Our target was the H/ACA RNA-protein complex protein Gar1, from a Thermoprotei archaeon.

Its sequence: MRRLGKVLKISLNKYLLVRADFAPREGAYVYDKRMRKIGSVYDIIGPVSRPYVVVVPQMSDFKSLLFSDVYVKPHDFLRRRRRR

The starting nanobody, numbered sequentially rather than by an antibody scheme: QVQLVESGGGSVQAGGSLRLSCAASGTTLSSGAAGWFRQAPGKEREGVAALISGGSSTYYADSVKGRFTVSLDNAKNTVYLQMNSLKPEDTALYYCAADRVAIDLGLYPLYYDYWGQGTQVTVSA

Here is the predicted structure of the unmutated complex.
Amino acid sequence: MRRLGKVLKISLNKYLLVRADFAPREGAYVYDKRMRKIGSVYDIIGPVSRPYVVVVPQMSDFKSLLFSDVYVKPHDFLRRRRRR
Amino acid sequence: QVQLVESGGGSVQAGGSLRLSCAASGTTLSSGAAGWFRQAPGKEREGVAALISGGSSTYYADSVKGRFTVSLDNAKNTVYLQMNSLKPEDTALYYCAADRVAIDLGLYPLYYDYWGQGTQVTVSA
């Protein structure tokens, strides 16, 4: 597992916004610190060197993730923003 | 709890000017993101202009660059859109949008949490 970043916002539309150190692969699964799958990458916005990663949660208790660290598997790492 | 109220829309001839206002309550615009979006009949909603952290970053759609100016009055908690050199293709329902978090949401409407009801702008040839 590699640390993606911290959840800065939970939108009213139920997206998690993660301040990330890198851009993961579109559709990458996202995990909490206990290696539980919490959702997947939907979109990447902002600068390539310091992106915001939009995560769609796939569990009901996602609001507890606010200000928590989230993780991806090493093979889902991308250095640049995703294609649209 | 958060309310955004647009005003200043109307009808104008091509080449004219309008100033839209969006008064916010329940959130402080200077500490977050605020912007303007528009939707013409039969078209998708598109971003027009936005500012982040009270104007530390600003964004404009290419189609309005040089003609429109977004600004913030922090004391009135109000974001403005000054629209100059208006064209018939600027005819649309204009929405104010805002978010509590000062992050780079750009002109992507999906990522803004709060929306006004819209104000109509009609530009006749």

Structures and binding effects alike were predicted by computer, not measured.

## Variant 1: Y108→L/L110→M

We began in the binder's CDR3 loop, with Y108→L/L110→M. Y108 rested against Gar1's I45, and L110 lay against Gar1's Y15 and Y42.

The binder with these edits was predicted to underperform the starting sequence, which stayed as our working design. It could not be placed reliably on the target, so there were no new contacts to read. Trading a flat ring for leucine, or leucine for a more flexible methionine, may have loosened the hydrophobic fit, but the two effects could not be separated.

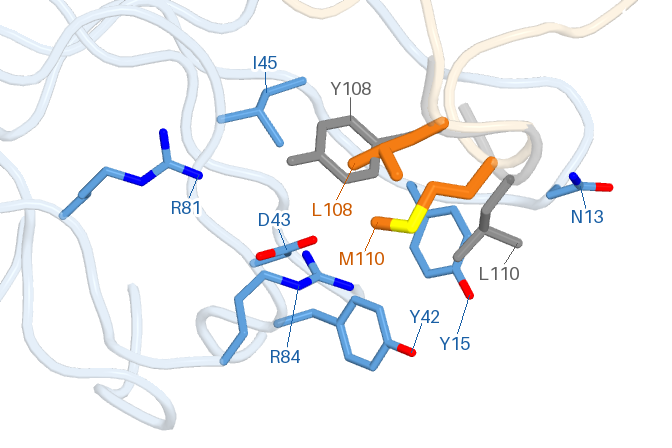
Y108→L/L110→M laid onto the earlier design's pose near Gar1's Y15, Y42 and I45, with old side chains gray, new ones orange and target residues blue. Only one of the repeated predictions is pictured each time, with dashes for its possible hydrogen bonds; the text follows the consensus of the predictions, so the two can differ.

## Variant 2: D104→T/Y114→P

Next came D104→T/Y114→P, also in CDR3. The binder's D104 only grazed Gar1's Y52, while Y114, at the end of the loop, leaned on Gar1's L12.

Note that this pair was expected to weaken the complex, and it was dropped. No dependable binding geometry emerged. Proline removed an aromatic ring and restricted the backbone, and threonine removed a negative charge, so either edit could have been responsible.

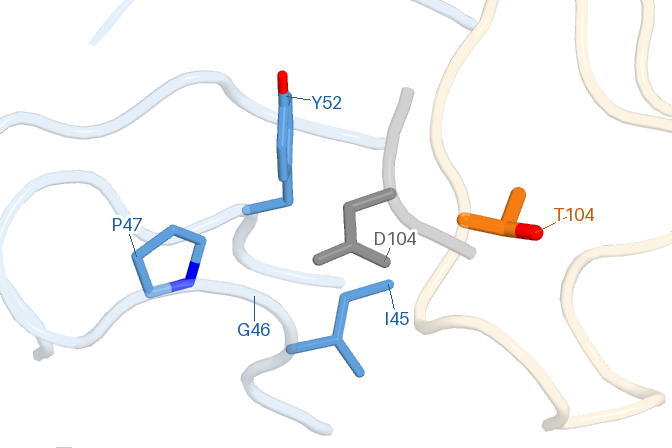
D104→T laid onto the earlier design's pose, beside Gar1's I45, G46, P47 and Y52.

## Variant 3: D113→G

Let's talk about D113→G. This CDR3 aspartate formed a salt bridge with Gar1's K9, sat against its S11 and L12, and hydrogen-bonded to the backbone of L12.

The edit hurt predicted binding and was set aside. Where the variant would sit was uncertain, but glycine had no side chain to offer. The likely cost was the carboxylate, which could pair with a positive charge and accept a backbone hydrogen bond at once.

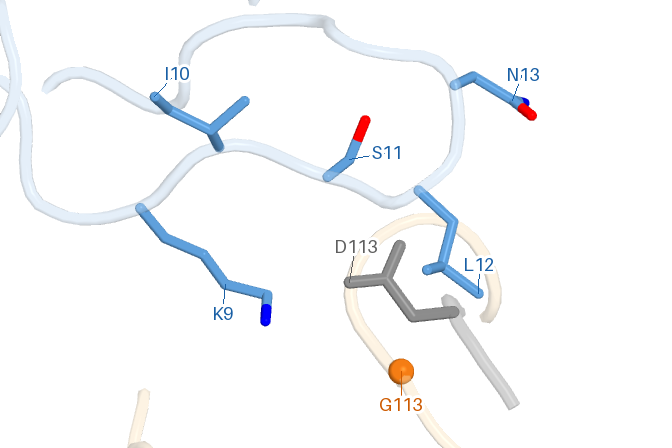
D113→G beside the Gar1 segment from K9 to N13.

## Variant 4: D104→R

D104→R reversed the charge of a CDR3 residue whose only contact was that light brush with Gar1's Y52.

After this edit, the binder showed a loss in predicted affinity, and the working design stood. No trustworthy arrangement came out, and so faint an original contact did not explain the loss. Perhaps the aspartate helped shape the loop, or its charge suited a target rich in lysine and arginine. Either idea would also fit the earlier variant with threonine here.

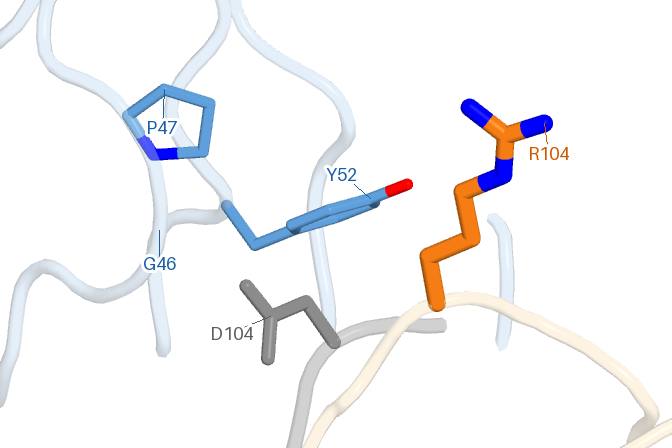
D104→R near Gar1's G46, P47 and Y52.

## Variant 5: L110→I

L110→I kept the size of this CDR3 side chain but moved its branch closer to the backbone. The leucine had been touching Gar1's Y15 and Y42.

Here's what the edit did: it raised predicted affinity, and it entered the working design. I110 kept the contact with Y15 and met Gar1's V54 in place of Y42, while the binder's Y108 gained a contact with Gar1's G46. Since both isomers are hydrophobic, the advantage probably came from shape, with isoleucine fitting the face of these target strands more snugly.

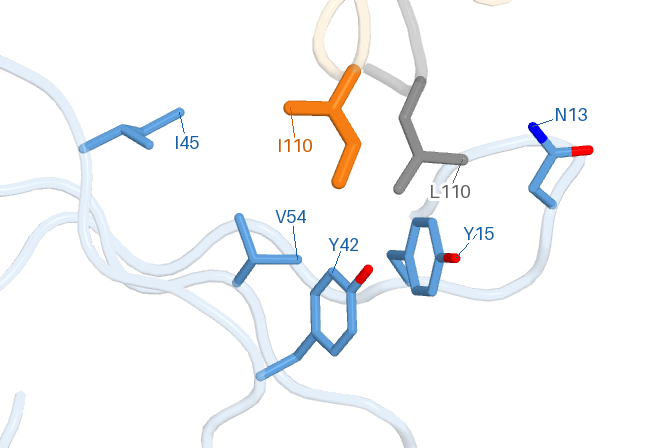
L110→I among Gar1's Y15, Y42, I45 and V54.

## Variant 6: D99→S/D113→L

D99→S/D113→L replaced the CDR3 aspartates that formed salt bridges with Gar1's K9. D113 also touched the target's S11 and L12 and bonded to the L12 backbone.

The binder with this pair fell far short of the working design in predicted binding, and was discarded. Its position on Gar1 was unresolved. Neither serine nor leucine could balance the lysine's charge, and a leucine side chain could not accept the hydrogen bond. That seemed the likely explanation, although the share due to D99→S was not isolated.

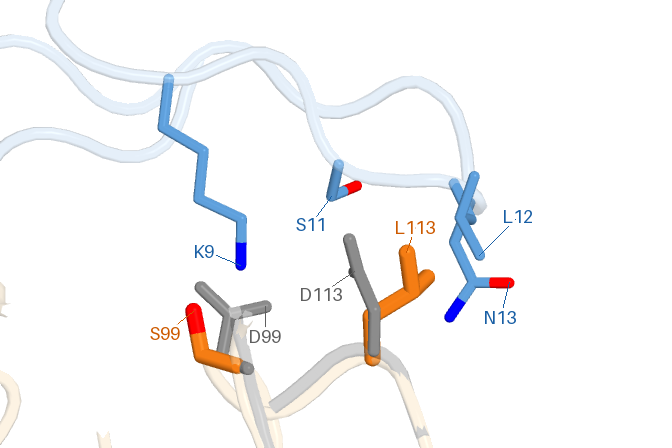
D99→S/D113→L laid onto the earlier design's pose, with Gar1's K9, S11, L12 and N13.

## Variant 7: L105→G/Y111→I

Then came L105→G/Y111→I in CDR3. In the working design, L105 nestled against Gar1's L17, I45 and Y52, and Y111 made a backbone hydrogen bond to Gar1's K9.

Note that these edits were expected to leave the complex about as strong as before, so they were not adopted. G105 only skimmed Y52. I111 kept the backbone bond and reached the target's I45, and the binder's D104 gained a backbone hydrogen bond to Y52. The new contacts may have offset the missing leucine, or that leucine may have contributed little overall.

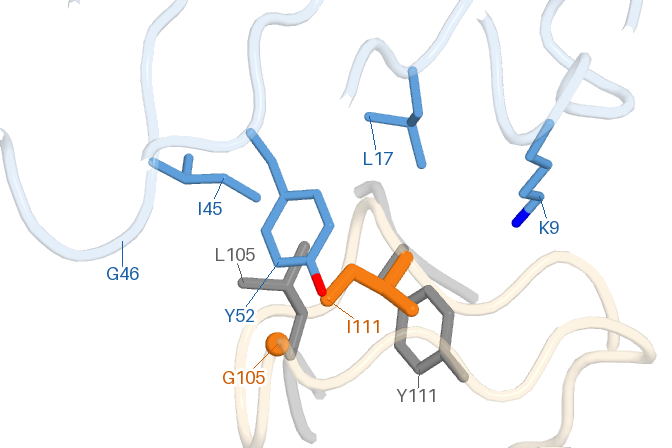
L105→G/Y111→I with Gar1's K9, L17, I45 and Y52.

## Variant 8: Y114→I

Let's turn to Y114→I, which put a branched aliphatic side chain in place of the CDR3 tyrosine lying against Gar1's L12.

It hurt predicted binding badly, and the tyrosine stayed. The variant yielded no credible bound structure. Hydrophobicity alone was apparently not enough here: the broad ring may have covered L12, or supported the base of the loop, in a way that isoleucine could not.

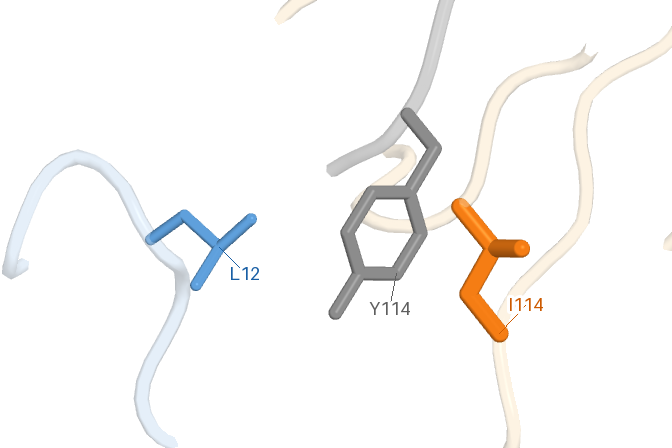
Y114→I next to Gar1's L12.

## Variant 9: Y108→F

Y108→F removed just the hydroxyl from a CDR3 tyrosine that touched Gar1's I45 and G46.

After the edit, computed affinity fell relative to the working design, which kept Y108. F108 still met I45 but no longer G46. The binder's I110 lost Gar1's V54, while its Y111 picked up Gar1's L17, I45 and V54. The hydroxyl may therefore have helped seat the loop, and the extra contacts elsewhere evidently did not make up for its removal.

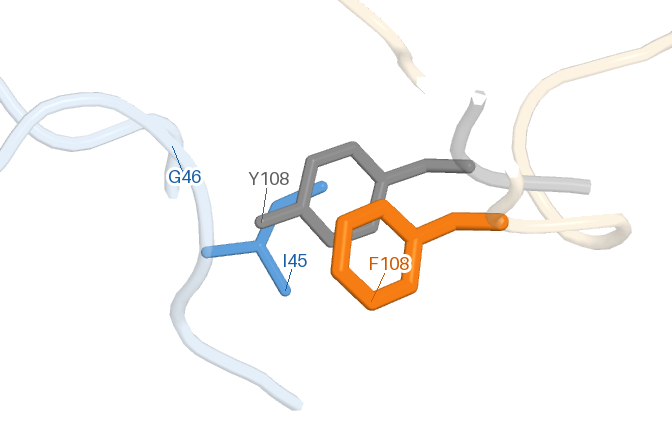
Y108→F beside Gar1's I45 and G46.

## Variant 10: Y112→E/Y114→F

Y112→E/Y114→F changed two tyrosines near the end of CDR3. Y112 made only glancing contact with Gar1's K9, and Y114 rested on Gar1's L12.

Here's what the pair did: it sharply lowered predicted affinity, and it was not carried forward. The modelled complex was too uncertain to show new contacts. Glutamate may have removed a ring that supported the loop, or the hydroxyl of Y114 may have mattered. This variant could not tell us which.

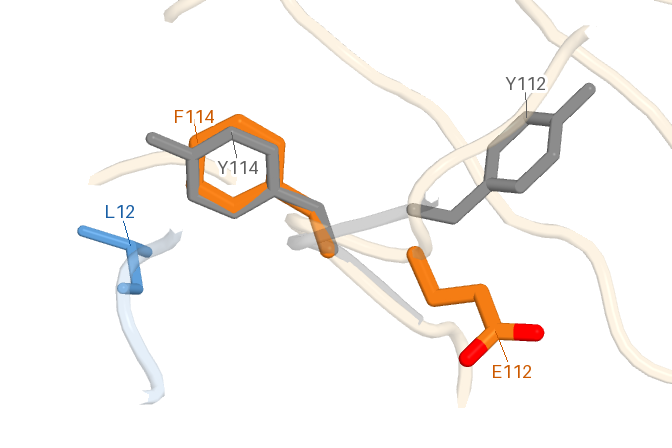
Y112→E/Y114→F laid onto the earlier design's pose, with Gar1's L12.

## Variant 11: L105→V

L105→V shortened the CDR3 side chain that sat against Gar1's L17, I45 and Y52.

The binder with valine was predicted to outbind the working design, and took its place. V105 itself touched only Y52, but other binder residues gained: I110 reached Gar1's I45, Y111 reached its L17, and D113 formed a hydrogen bond to its S11. A smaller residue plausibly let the rest of the loop settle closer, which would also fit the tolerance of glycine in variant 7.

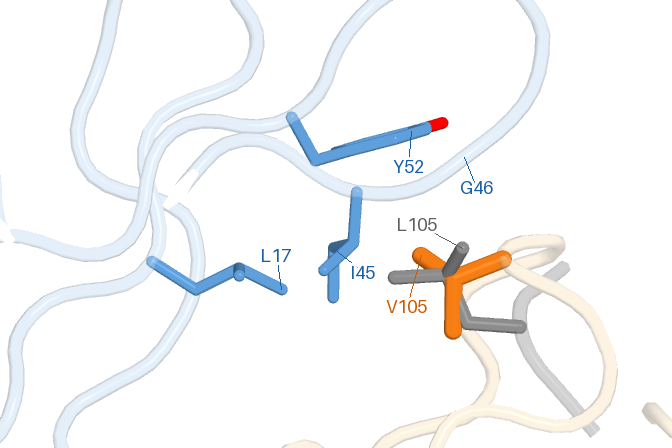
L105→V with Gar1's L17, I45, G46 and Y52.

## Variant 12: Y111→W

Y111→W enlarged a CDR3 ring. By now Y111 lay against Gar1's K9 and L17, besides making its backbone hydrogen bond to K9.

Note that tryptophan was expected to weaken the complex greatly, so the working design kept tyrosine. No reliable placement was found. Because the smaller isoleucine had been tolerated here, albeit alongside L105→G, crowding was a reasonable guess: the fused rings may have pushed the backbone away from K9.

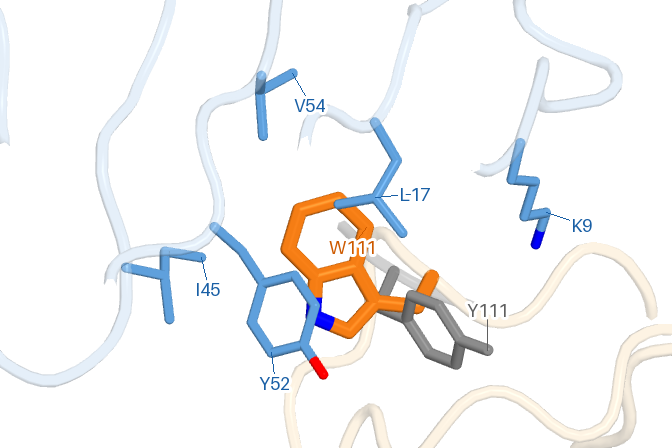
Y111→W among Gar1's K9, L17, I45, Y52 and V54.

## Variant 13: V101→D

Let's consider V101→D. This CDR3 valine pressed against Gar1's K9, and the edit put a negative charge in its place.

It did heavy damage to predicted binding and was rejected, with no clear bound arrangement to inspect. Lysine has a long hydrocarbon stem beneath its charged tip, and valine may have been shielding that stem. With the binder's D99 and D113 already pairing with K9, another carboxylate probably brought repulsion and a cost for shedding water.

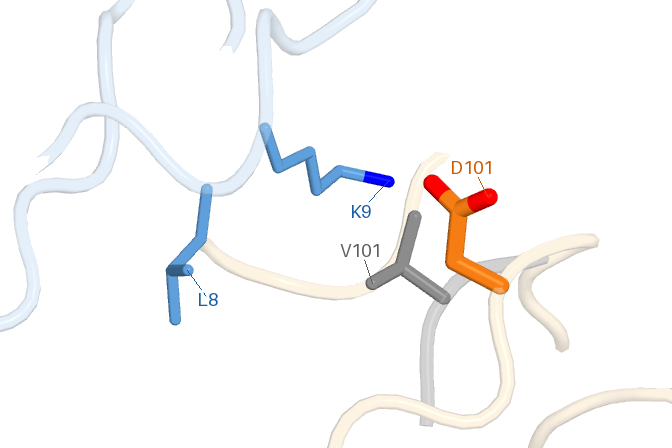
V101→D beside Gar1's L8 and K9.

## Variant 14: Y111→D/D113→G

Y111→D/D113→G moved an aspartate two places along CDR3. Y111 had its backbone bond to Gar1's K9 and touched K9 and L17. D113 had its salt bridge to K9, plus packing and hydrogen bonds with the target's S11 and L12.

After these edits, the binder showed a large loss in modelled affinity, and neither was kept. Its contacts could not be established. D113→G had already been unfavorable alone, and an aspartate at 111 apparently could not stand in. It may also have placed a charge against hydrophobic surface.

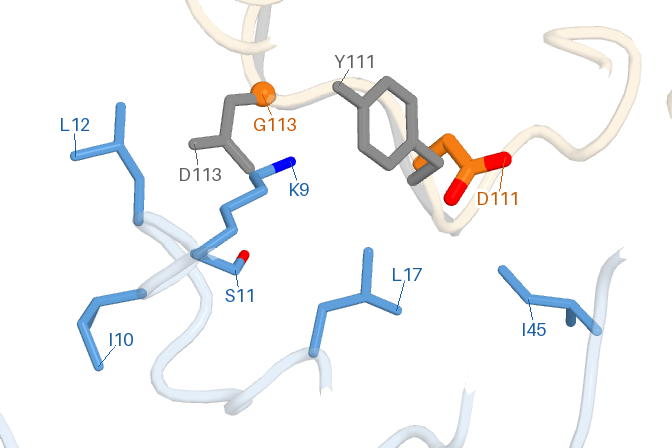
Y111→D/D113→G laid onto the earlier design's pose, with Gar1's K9, S11, L12 and L17.

## Variant 15: Y112→S

Y112→S swapped a CDR3 ring for a small polar side chain. In the working design, Y112 had no lasting contact with Gar1.

Here's what serine did: it lowered predicted affinity steeply, and Y112 was retained. The variant had no well-defined position on the target, and direct contacts did not explain the result. The tyrosine may have braced CDR3 within the nanobody, an inference consistent with the large loss in the variant carrying Y112→E.

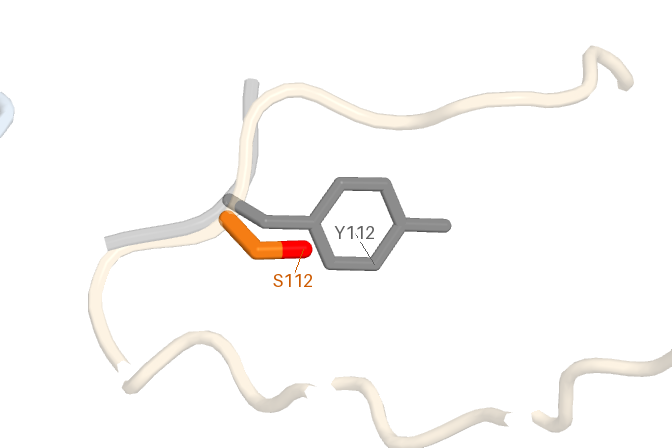
Y112→S, with no Gar1 residue close enough to be drawn.

## Variant 16: S53→G/I103→L

S53→G/I103→L combined an edit in CDR2 with one in CDR3. S53 made no consistent contact with the target, while I103 lay against Gar1's L8, L17 and Y52.

The binder with both edits was predicted to outbind the working design, and replaced it. G53 still had no stable contact, and L103 kept the same partners. The binder's I110 gained a backbone hydrogen bond to Gar1's Y15, while Y111 lost touch with Gar1's L17. Leucine may have refined the fit, or glycine may have given the neighboring loop room to adjust. Neither was tested alone.

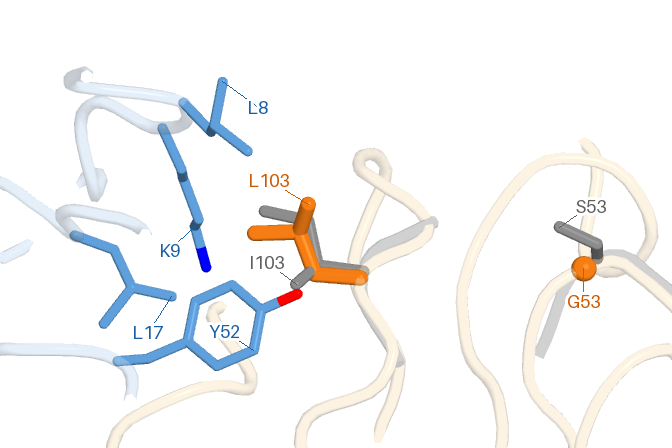
S53→G/I103→L with Gar1's L8, K9, L17 and Y52.

## What the predictions favored

The best design overall carried S53→G/I103→L/L105→V/L110→I. It was predicted to bind far better than the starting nanobody, with a confidently modelled interface.

Its sequence: QVQLVESGGGSVQAGGSLRLSCAASGTTLSSGAAGWFRQAPGKEREGVAALIGGGSSTYYADSVKGRFTVSLDNAKNTVYLQMNSLKPEDTALYYCAADRVALDVGLYPIYYDYWGQGTQVTVSA

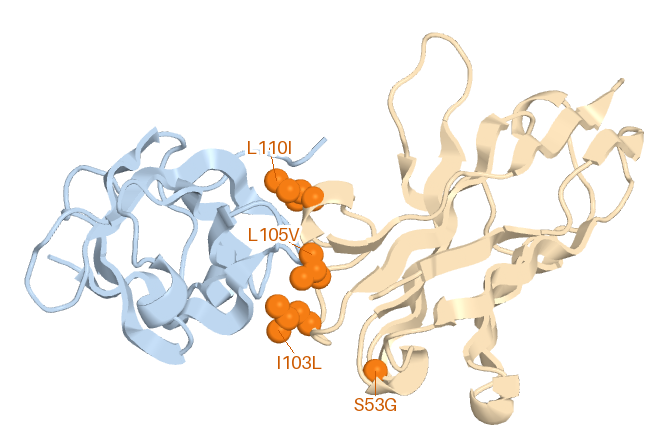
The whole final complex, with Gar1 pale blue, the binder pale orange and side chains that differ from the start as orange spheres.

So what did Gar1 want? CDR3 carried the interface, and around the target's K9 the predictions favored precisely placed polar groups. The binder's D99 and D113 supplied salt bridges, Y111 a backbone hydrogen bond and V101 a nonpolar contact. D113 also bonded to Gar1's S11 and the backbone of L12, whose side-by-side contact with the binder's Y114 completed that patch.

Across Gar1's hydrophobic strands, they favored shape over bulk: leucine at binder position 103 against L8, L17 and Y52, though only tested alongside G53; a compact valine at 105 against I45 and Y52; tyrosine at 108 against I45 and the adjoining G46; and isoleucine at 110 against Y15, Y42, I45 and V54.

On the binder, the predictions argued against removing D113, adding an acid at 101, reversing the charge at 104, dropping the hydroxyl at 108 or enlarging 111 to tryptophan. They also favored keeping tyrosine at both 114 and 112, even though Y112 made no steady contact with the target.